# Mapping a nanobody's interface with a Streptomyces DUF2690 protein

The target, a DUF2690 domain-containing protein from Streptomyces, or possibly one domain of it: MGVVTAVAGALATVGADQLPKLFEDPPPGCPGAGCDGRSPKDSGCAYDATTWEPKEGNPVRIHLRYSKSCGAVWGRIVNGEPGDMVTLRVSGGAARSASIDYRHDKYTTMATVGPTFRVRLCAVPTTIPRRTVTWVKYCFEATEHVPWE

The starting nanobody: QVQLVESGGGLVQAGGSLRLSCAASGRTIRNYIMGWFRQAPGKEREIVGAINPEGDSTYYADSVRGRVTISRDYAQNTVYLQMNSLKPEDTAVYYCAAKRPSPDSGWLTRGNVDYWGQGTQVTVSS

Backbone model:
């Protein structure tokens, strides 16, 4: 390996020319455009993810997840049933969706975002009517300014 | 303040059809979750179905599934319940229901309805 890359905590660069760049632990996953369409868990982007959910008491809930380090968002649906779906659309960007196939939750793959963004997240019930809980499709929009947790 | 007025109820023979209308006044209901409930004698008021503000998602109770359709007309500020293949057990007072706009809500229950109509009687003879 030629003398390549360095920083604090792992390896340092040398000389007046930098030592081979110490590879700091790389950011989890795939920052930026390389995250597009990838699993947030498999890419490690869930590590620093924050969540936005308007608290409305919906029986089937959706979360907007945001990793600043990866520059990506994704949707998660919880407390649902097989066939319930979460959809995400970034204004001027990608759309993602996922349907619950097992148990009660599912998340989408990632859509990349810049430092400013607007996204629309929707919960979509399965097309088969059910007796136990009365709910219909609902959506919310969010920007980088929502009160992330 | 929203006022809801149902119409279209009446007597119909089993197997027949009726279309109920719910006209809203006071303000537009375009952003409301709208629904229909019914109450038969001696029973609790139960949901028949609901429609979201955008009109692209509906829910129907199992007891009426496949036989009813909810739709809305935004220009007339009106919600409809088309009922087909009516059965004697569909006999009830039918109520229009509205839940105030909350862009993050897809949930309608007897307990979270903000506005009720007066009800219209539907009687299905055997």
């Amino acid at each position: 390996m030629g003398v390549v890359t360095a920083v604090a905590g792992a390896l340092a660069t040398v000389g007046a020319d930098q030592l081979p760049k110490l590879f700091e632990d790389p950011p989890p996953g795939c920052p930026g455009a390389g995250c597009d369409g990838r699993s947030p868990k498999d890419s490690g982007c869930a590590y620093d993810a924050t969540t936005w959910e308007p608290k409305e008491g919906n029986p089937v809930r959706i979360h907007l997840r945001y990793s600043k380090s990866c520059g990506a968002v994704w949707g998660r649906i919880v407390n649902g049933e097989p066939g319930d779906m979460v959809t995400l659309r970034v204004s001027g960007g990608a759309a993602r969706s996922a349907s619950i196939d097992y148990r009660h939750d599912k998340y989408t793959t990632m859509a990349t975002v810049g430092p400013t963004f607007r996204v629309r997240l929707c919960a979509v019930p399965t097309t088969i009517p059910r007796r136990t809980v009365t709910w219909v499709k609902y959506c919310f929009e969010a920007t980088e300014h929502v009160p992330w947790e | 303040q929203v006022q809801l007025v149902e119409s279209g109820g009446g007597l119909v023979q089993a197997g027949g059809s009726l279309r109920l209308s719910c006209a809203a006044s006071g303000r537009t209901i375009r952003n409301y979750i709208m629904g229909w409930f019914r109450q038969a004698p001696g029973k609790e008021r139960e949901i028949v179905g609901a429609i979201n503000p955008e009109g692209d998602s509906t829910y129907y109770a199992d007891s009426v599934r496949g036989r009813v359709t909810i739709s809305r007309d935004y220009a007339q500020n009106t919600v409809y319940l088309q009922m087909n293949s009516l059965k004697p057990e569909d006999t009830a007072v039918y109520y229009c229901a509205a839940k105030r706009p909350s862009p993050d809500s897809g949930w309608l229950t007897r307990g979270n309805v903000d506005y009720w109509g007066q009800g219209t009687q539907v009687t299905v003879s055997s």

Numbering is sequential along each chain, not by an antibody scheme. The site comprises two target loop regions, P54–P59 and P125–K137, and the strand Y138–F140. The binder's CDR2 lies against target T134, V136 and K137, while CDR3 reaches P54–P59, V136 and F140.

All structures and effects here come from computational prediction, with nothing measured in the laboratory. Each variant is built on and compared with the template, the best design up to that point.

## CDR3 between the target's loops

The first variant, D104N with W107Y in the binder's CDR3, is predicted to improve binding and becomes the template. D104 packs against target P54, E56 and F140, placing its carboxylate near that of E56. The neutral N104 retains only the F140 contact in this model, but presumably relieves the repulsion. At 107, tyrosine keeps tryptophan's contact with target P59 and exchanges G57 for W135. Either mutation could account for the gain.

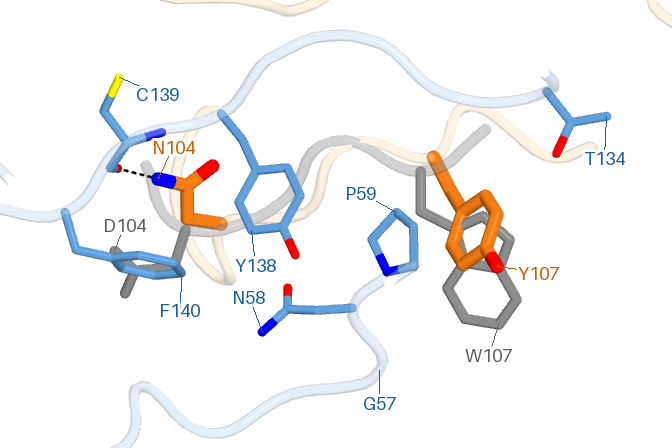
D104N and W107Y near target P59, Y138 and F140, with old side chains gray, new ones orange and target residues blue. In every panel, a dashed line is a polar contact in that particular model; some don't hold up in repeat predictions, and the text doesn't count them.

G106L in the binder is expected to reduce affinity sharply. G106 forms a backbone-to-backbone hydrogen bond with target V136, whereas the leucine variant cannot be placed reliably on the target. Such a close approach of two main chains may leave no room for a side chain.

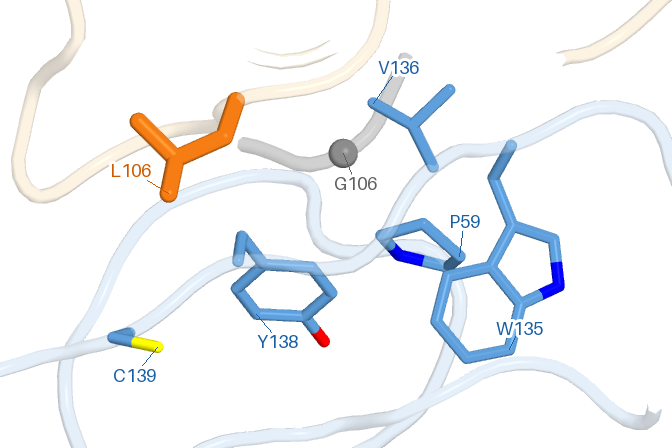
G106L overlaid on the template's pose, beside target P59, W135 and V136.

## CDR2, CDR3 and the segment around target V136

Pairing N52L in CDR2 with S105T in CDR3 is predicted to be strongly deleterious. In the template, binder N52 rests against target V136, and S105 hydrogen-bonds to the backbone of target G57. The variant gives no dependable complex. Both mutations add bulk and branching, which could crowd either position.

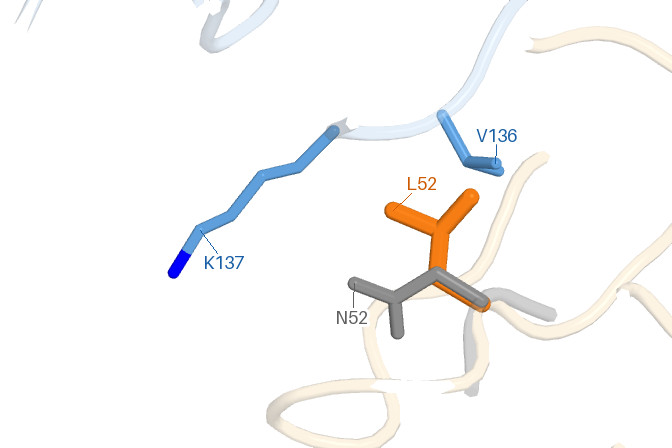
N52L overlaid on the template's pose, beside target V136 and K137.

The CDR2 mutations S57G and Y59R are together predicted to impair binding severely. Binder S57 touches target V136 and K137 and hydrogen-bonds to the K137 backbone, while Y59 lies along target T134, W135 and V136. Glycine removes the hydroxyl, and arginine replaces a flat ring with a flexible cation. Either could explain why no convincing binding mode remains.

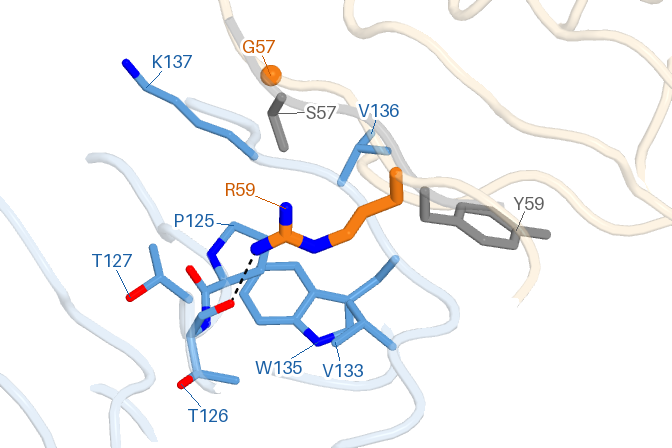
S57G and Y59R near target V133, W135, V136 and K137.

On its own, the binder mutation N52K is expected to cause a large drop in affinity. The compact asparagine sits against target V136, but with lysine the binder's placement becomes uncertain. A long side chain probably fits poorly here, and its positive charge near target K137 may add to the cost.

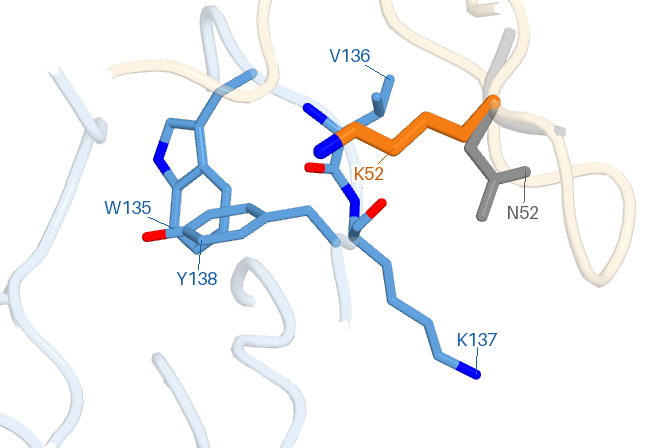
N52K overlaid on the template's pose, beside target V136 and K137.

A variant with D56Y in CDR2 and G106F in CDR3 is predicted to be highly deleterious. Tyrosine cannot reproduce the salt bridge from binder D56 to target K137, and phenylalanine puts a ring where G106 meets the backbone of target V136. No reliable complex emerges. Since leucine at 106 is damaging by itself, this result says little about the worth of the salt bridge.

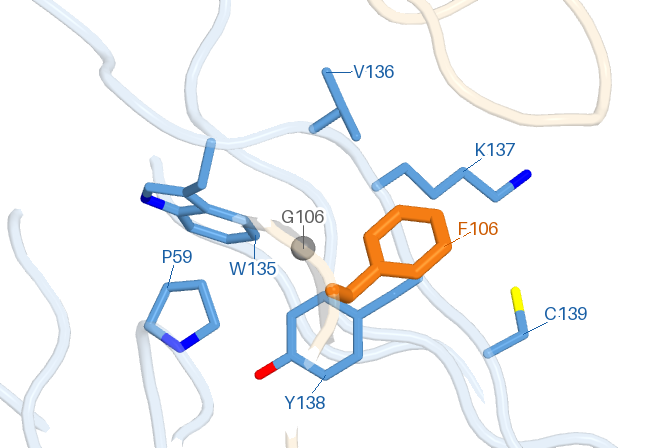
G106F overlaid on the template's pose, among target P59, W135, V136 and Y138.

## CDR3 around target E56

K99R with S105A, both in CDR3, is expected to enhance affinity, and the pair is carried forward. K99 has no consistent partner, and R99 only grazes target E56. A105 gives up serine's hydrogen bond to the target G57 backbone for light contact with E56, N58 and Y138.

The gain may arise farther away. Hydrogen bonds appear from the binder's T58 backbone to target R131 and from Y59 to target T134, and framework R65 meets target P129. Meanwhile, binder E54 loses its salt bridge to target R120, and Y59 leaves target W135. This suggests a small repositioning of the nanobody, which cannot be assigned to either mutation alone.

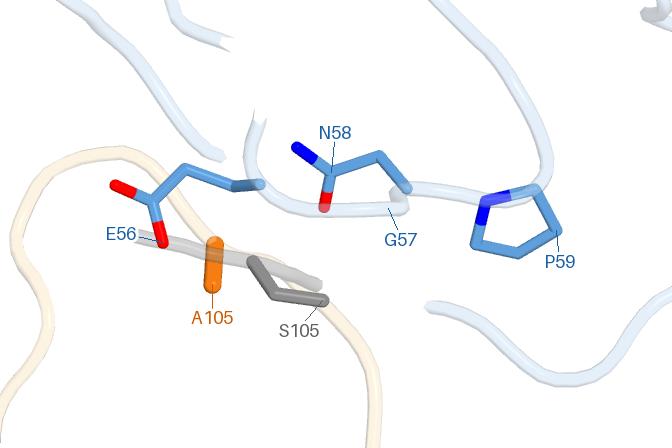
S105A beside target E56, G57, N58 and P59.

S102N in CDR3 is predicted to be beneficial and joins the template. Serine and asparagine both hydrogen-bond to target E56, and binder N104 loses its contact with target F140. The longer amide might reach the glutamate more comfortably, but the contacts do not explain the gain.

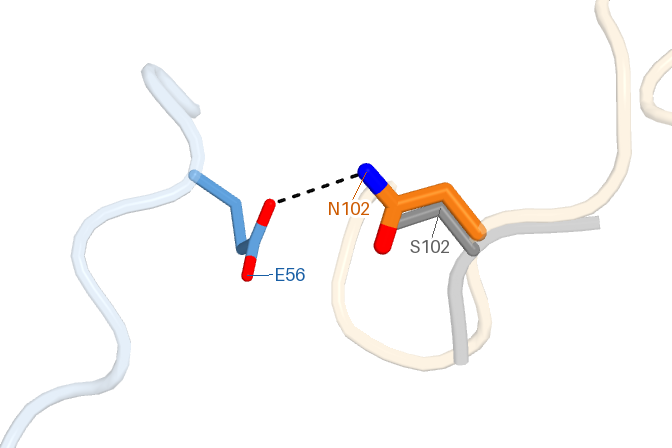
S102N beside target E56.

## CDR3 along target P54–P59 and W135

Combining the binder mutations N52V and Y107E is predicted to impair binding greatly. In the current template, Y107 hydrogen-bonds to the backbone of target E56 and G57 and packs against G57, N58, P59 and W135. Glutamate lacks the ring and brings negative charge toward the loop bearing E56. Valine, meanwhile, removes the amide that N52 holds against target V136. The variant has no well-defined binding mode, and both changes are suspect.

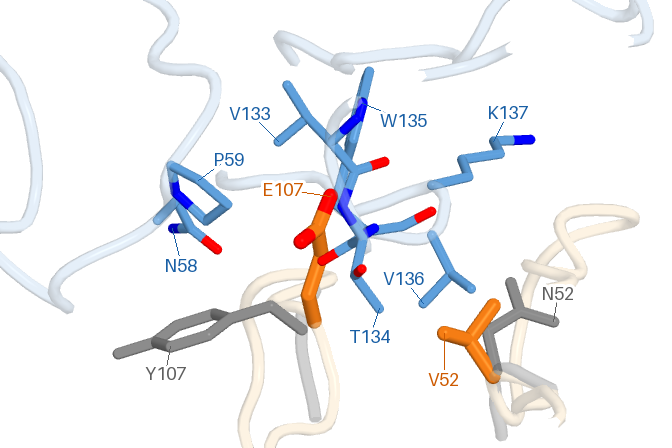
Y107E and N52V overlaid on the template's pose, near target P59, W135 and V136.

Affinity is expected to fall steeply with N104K and L108P in CDR3. N104 now nestles against target P54 and E56, its backbone hydrogen-bonded to target N58, while L108 only brushes target T134. Lysine might complement E56, yet the model finds no credible complex. The lysine may be too long, or proline may distort the loop next to Y107.

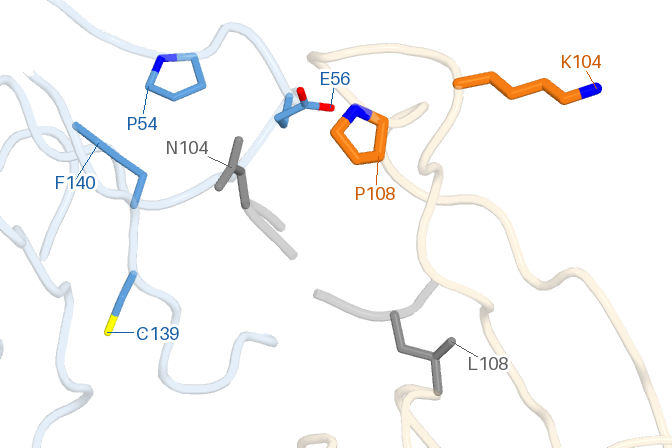
N104K and L108P overlaid on the template's pose, near target P54, E56 and F140.

N104Q with Y107T, again in CDR3, is predicted to be strongly deleterious. Q104 keeps asparagine's contacts with target P54, E56 and N58. T107, however, loses both of tyrosine's hydrogen bonds and touches only target P59, making it the likelier cause. Salt bridges gained from binder E54 to target R120 and from binder R99 to target E56 do not make up the difference.

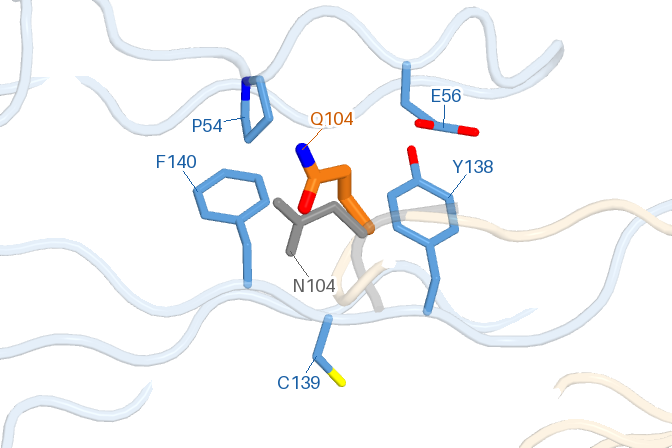
N104Q near target P54, E56 and F140.

The CDR3 pair N102P and N104G is predicted to improve binding and is adopted into the template. P102 trades a hydrogen bond to target E56 for packing against it, and binder A105 also settles against E56. G104 gives up side-chain contact with target P54 and E56, keeps the backbone hydrogen bond to N58, and gains one to the backbone of C139. Glycine plausibly lets the loop approach the target's strand while proline stiffens it, though their contributions are not separated.

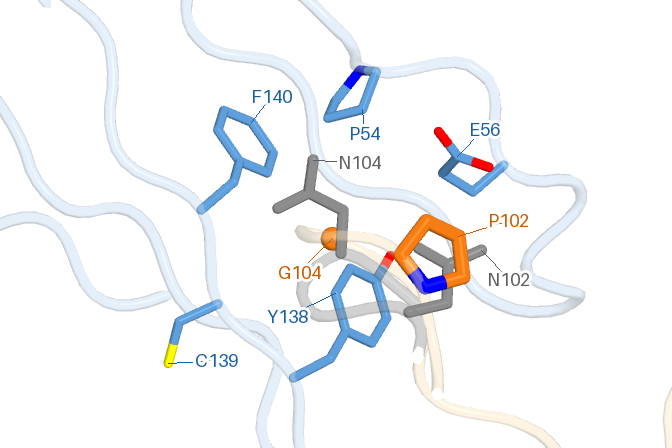
N104G and N102P near target P54, E56, C139 and F140.

## Binder positions 102–107 and the target's main chain

G106N in the binder is expected to reduce affinity drastically. The G106 backbone here hydrogen-bonds to both target N58 and V136, and with asparagine the predicted complex becomes unreliable. Polar and hydrophobic replacements thus fare alike, suggesting that this position needs glycine's small size or conformational freedom.

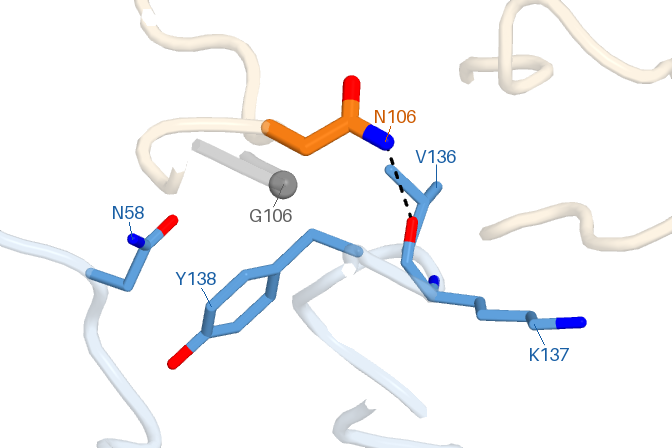
G106N near target N58, V136 and Y138.

Together, binder P102T and Y107D are predicted to impair binding severely. Threonine replaces the proline ring lying against target E56, and aspartate replaces the aromatic ring spanning target G57–P59 and W135. No trustworthy binding mode is found. Since serine and asparagine are both accommodated at 102 in earlier templates, the short, acidic D107 is the more probable cause.

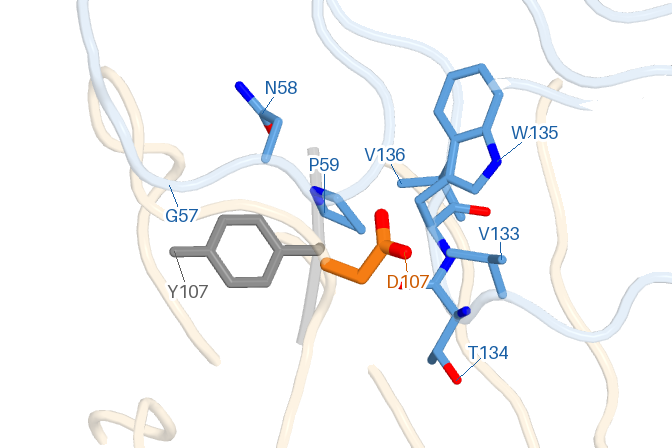
Y107D overlaid on the template's pose, near target G57, P59 and W135.

A105S with Y107N in CDR3 is predicted to be deleterious. S105 packs against target E56 just as alanine does. N107 keeps a hydrogen bond to the target G57 backbone and contact with P59, but loses the bond to E56 and the packing on G57, N58 and W135. An amide apparently supplies only part of what tyrosine offers, and a new contact between binder I33 and target V136 does not compensate.

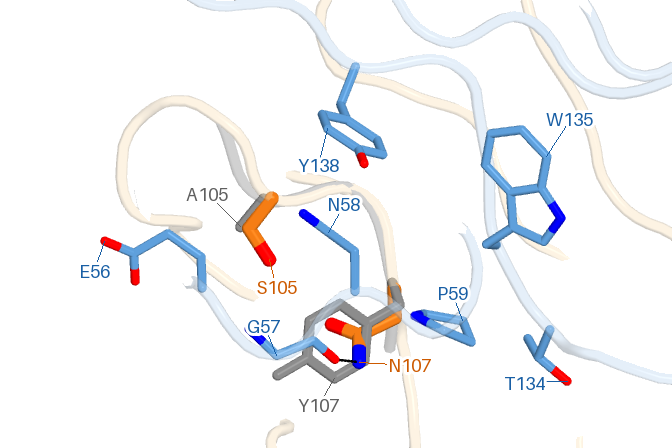
Y107N and A105S near target E56, G57, P59 and W135.

Pairing binder A105S with Y107L is expected to reduce affinity. S105 again stays against target E56, while leucine touches only target P59 and makes neither of tyrosine's hydrogen bonds. Binder I33 gains contact with target V136 as binder S57 loses it. Hydrophobicity alone seems insufficient at 107, although the serine shared by these two variants may also contribute.

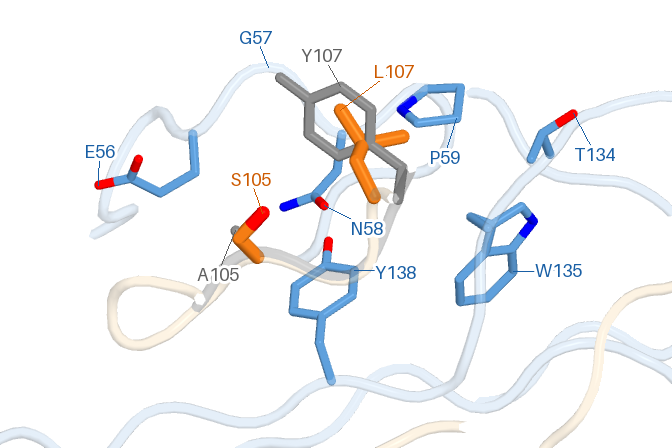
Y107L and A105S near target E56, G57, P59 and W135.

## The complex as a whole

The best design carries K99R, S102P, D104G, S105A and W107Y, all in CDR3. Its interface is modelled with confidence, and it is predicted to bind far better than the starting nanobody.

Its sequence: QVQLVESGGGLVQAGGSLRLSCAASGRTIRNYIMGWFRQAPGKEREIVGAINPEGDSTYYADSVRGRVTISRDYAQNTVYLQMNSLKPEDTAVYYCAARRPPPGAGYLTRGNVDYWGQGTQVTVSS

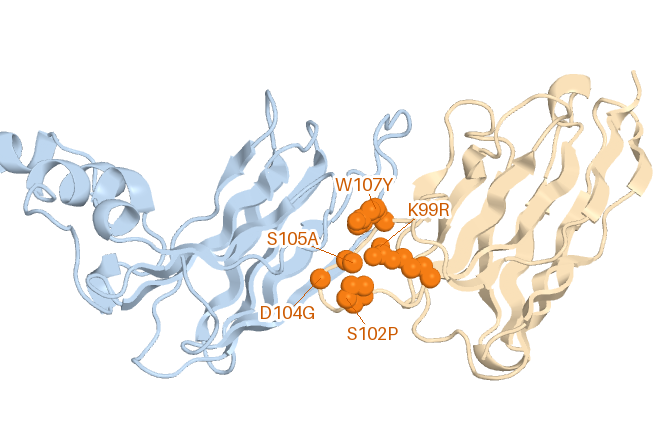
The whole final complex, with the target pale blue, the binder pale orange and side chains that differ from the start as orange spheres.

The predictions favor a compact CDR3 that hydrogen-bonds through its main chain. Glycine at binder 106 reaches target N58 and V136, and glycine at 104 reaches N58 and C139. P102 and A105 offer small nonpolar surfaces to target E56. Tyrosine is preferred at 107, where it both covers target P59 and W135 and hydrogen-bonds to the backbone of E56 and G57.

In CDR2, the predictions favor keeping a compact amide at 52 against target V136, an acid at 56 opposite K137, a hydroxyl at 57 for the K137 backbone, and tyrosine at 59 along R131, V133 and T134. Of these positions, only 52 is tested alone.

They argue against any side chain at 106, lysine at 52, and acidic or smaller non-aromatic residues at 107. More tentatively, they also disfavor branched hydrophobic residues at 52 and an acid at 104, close to target E56.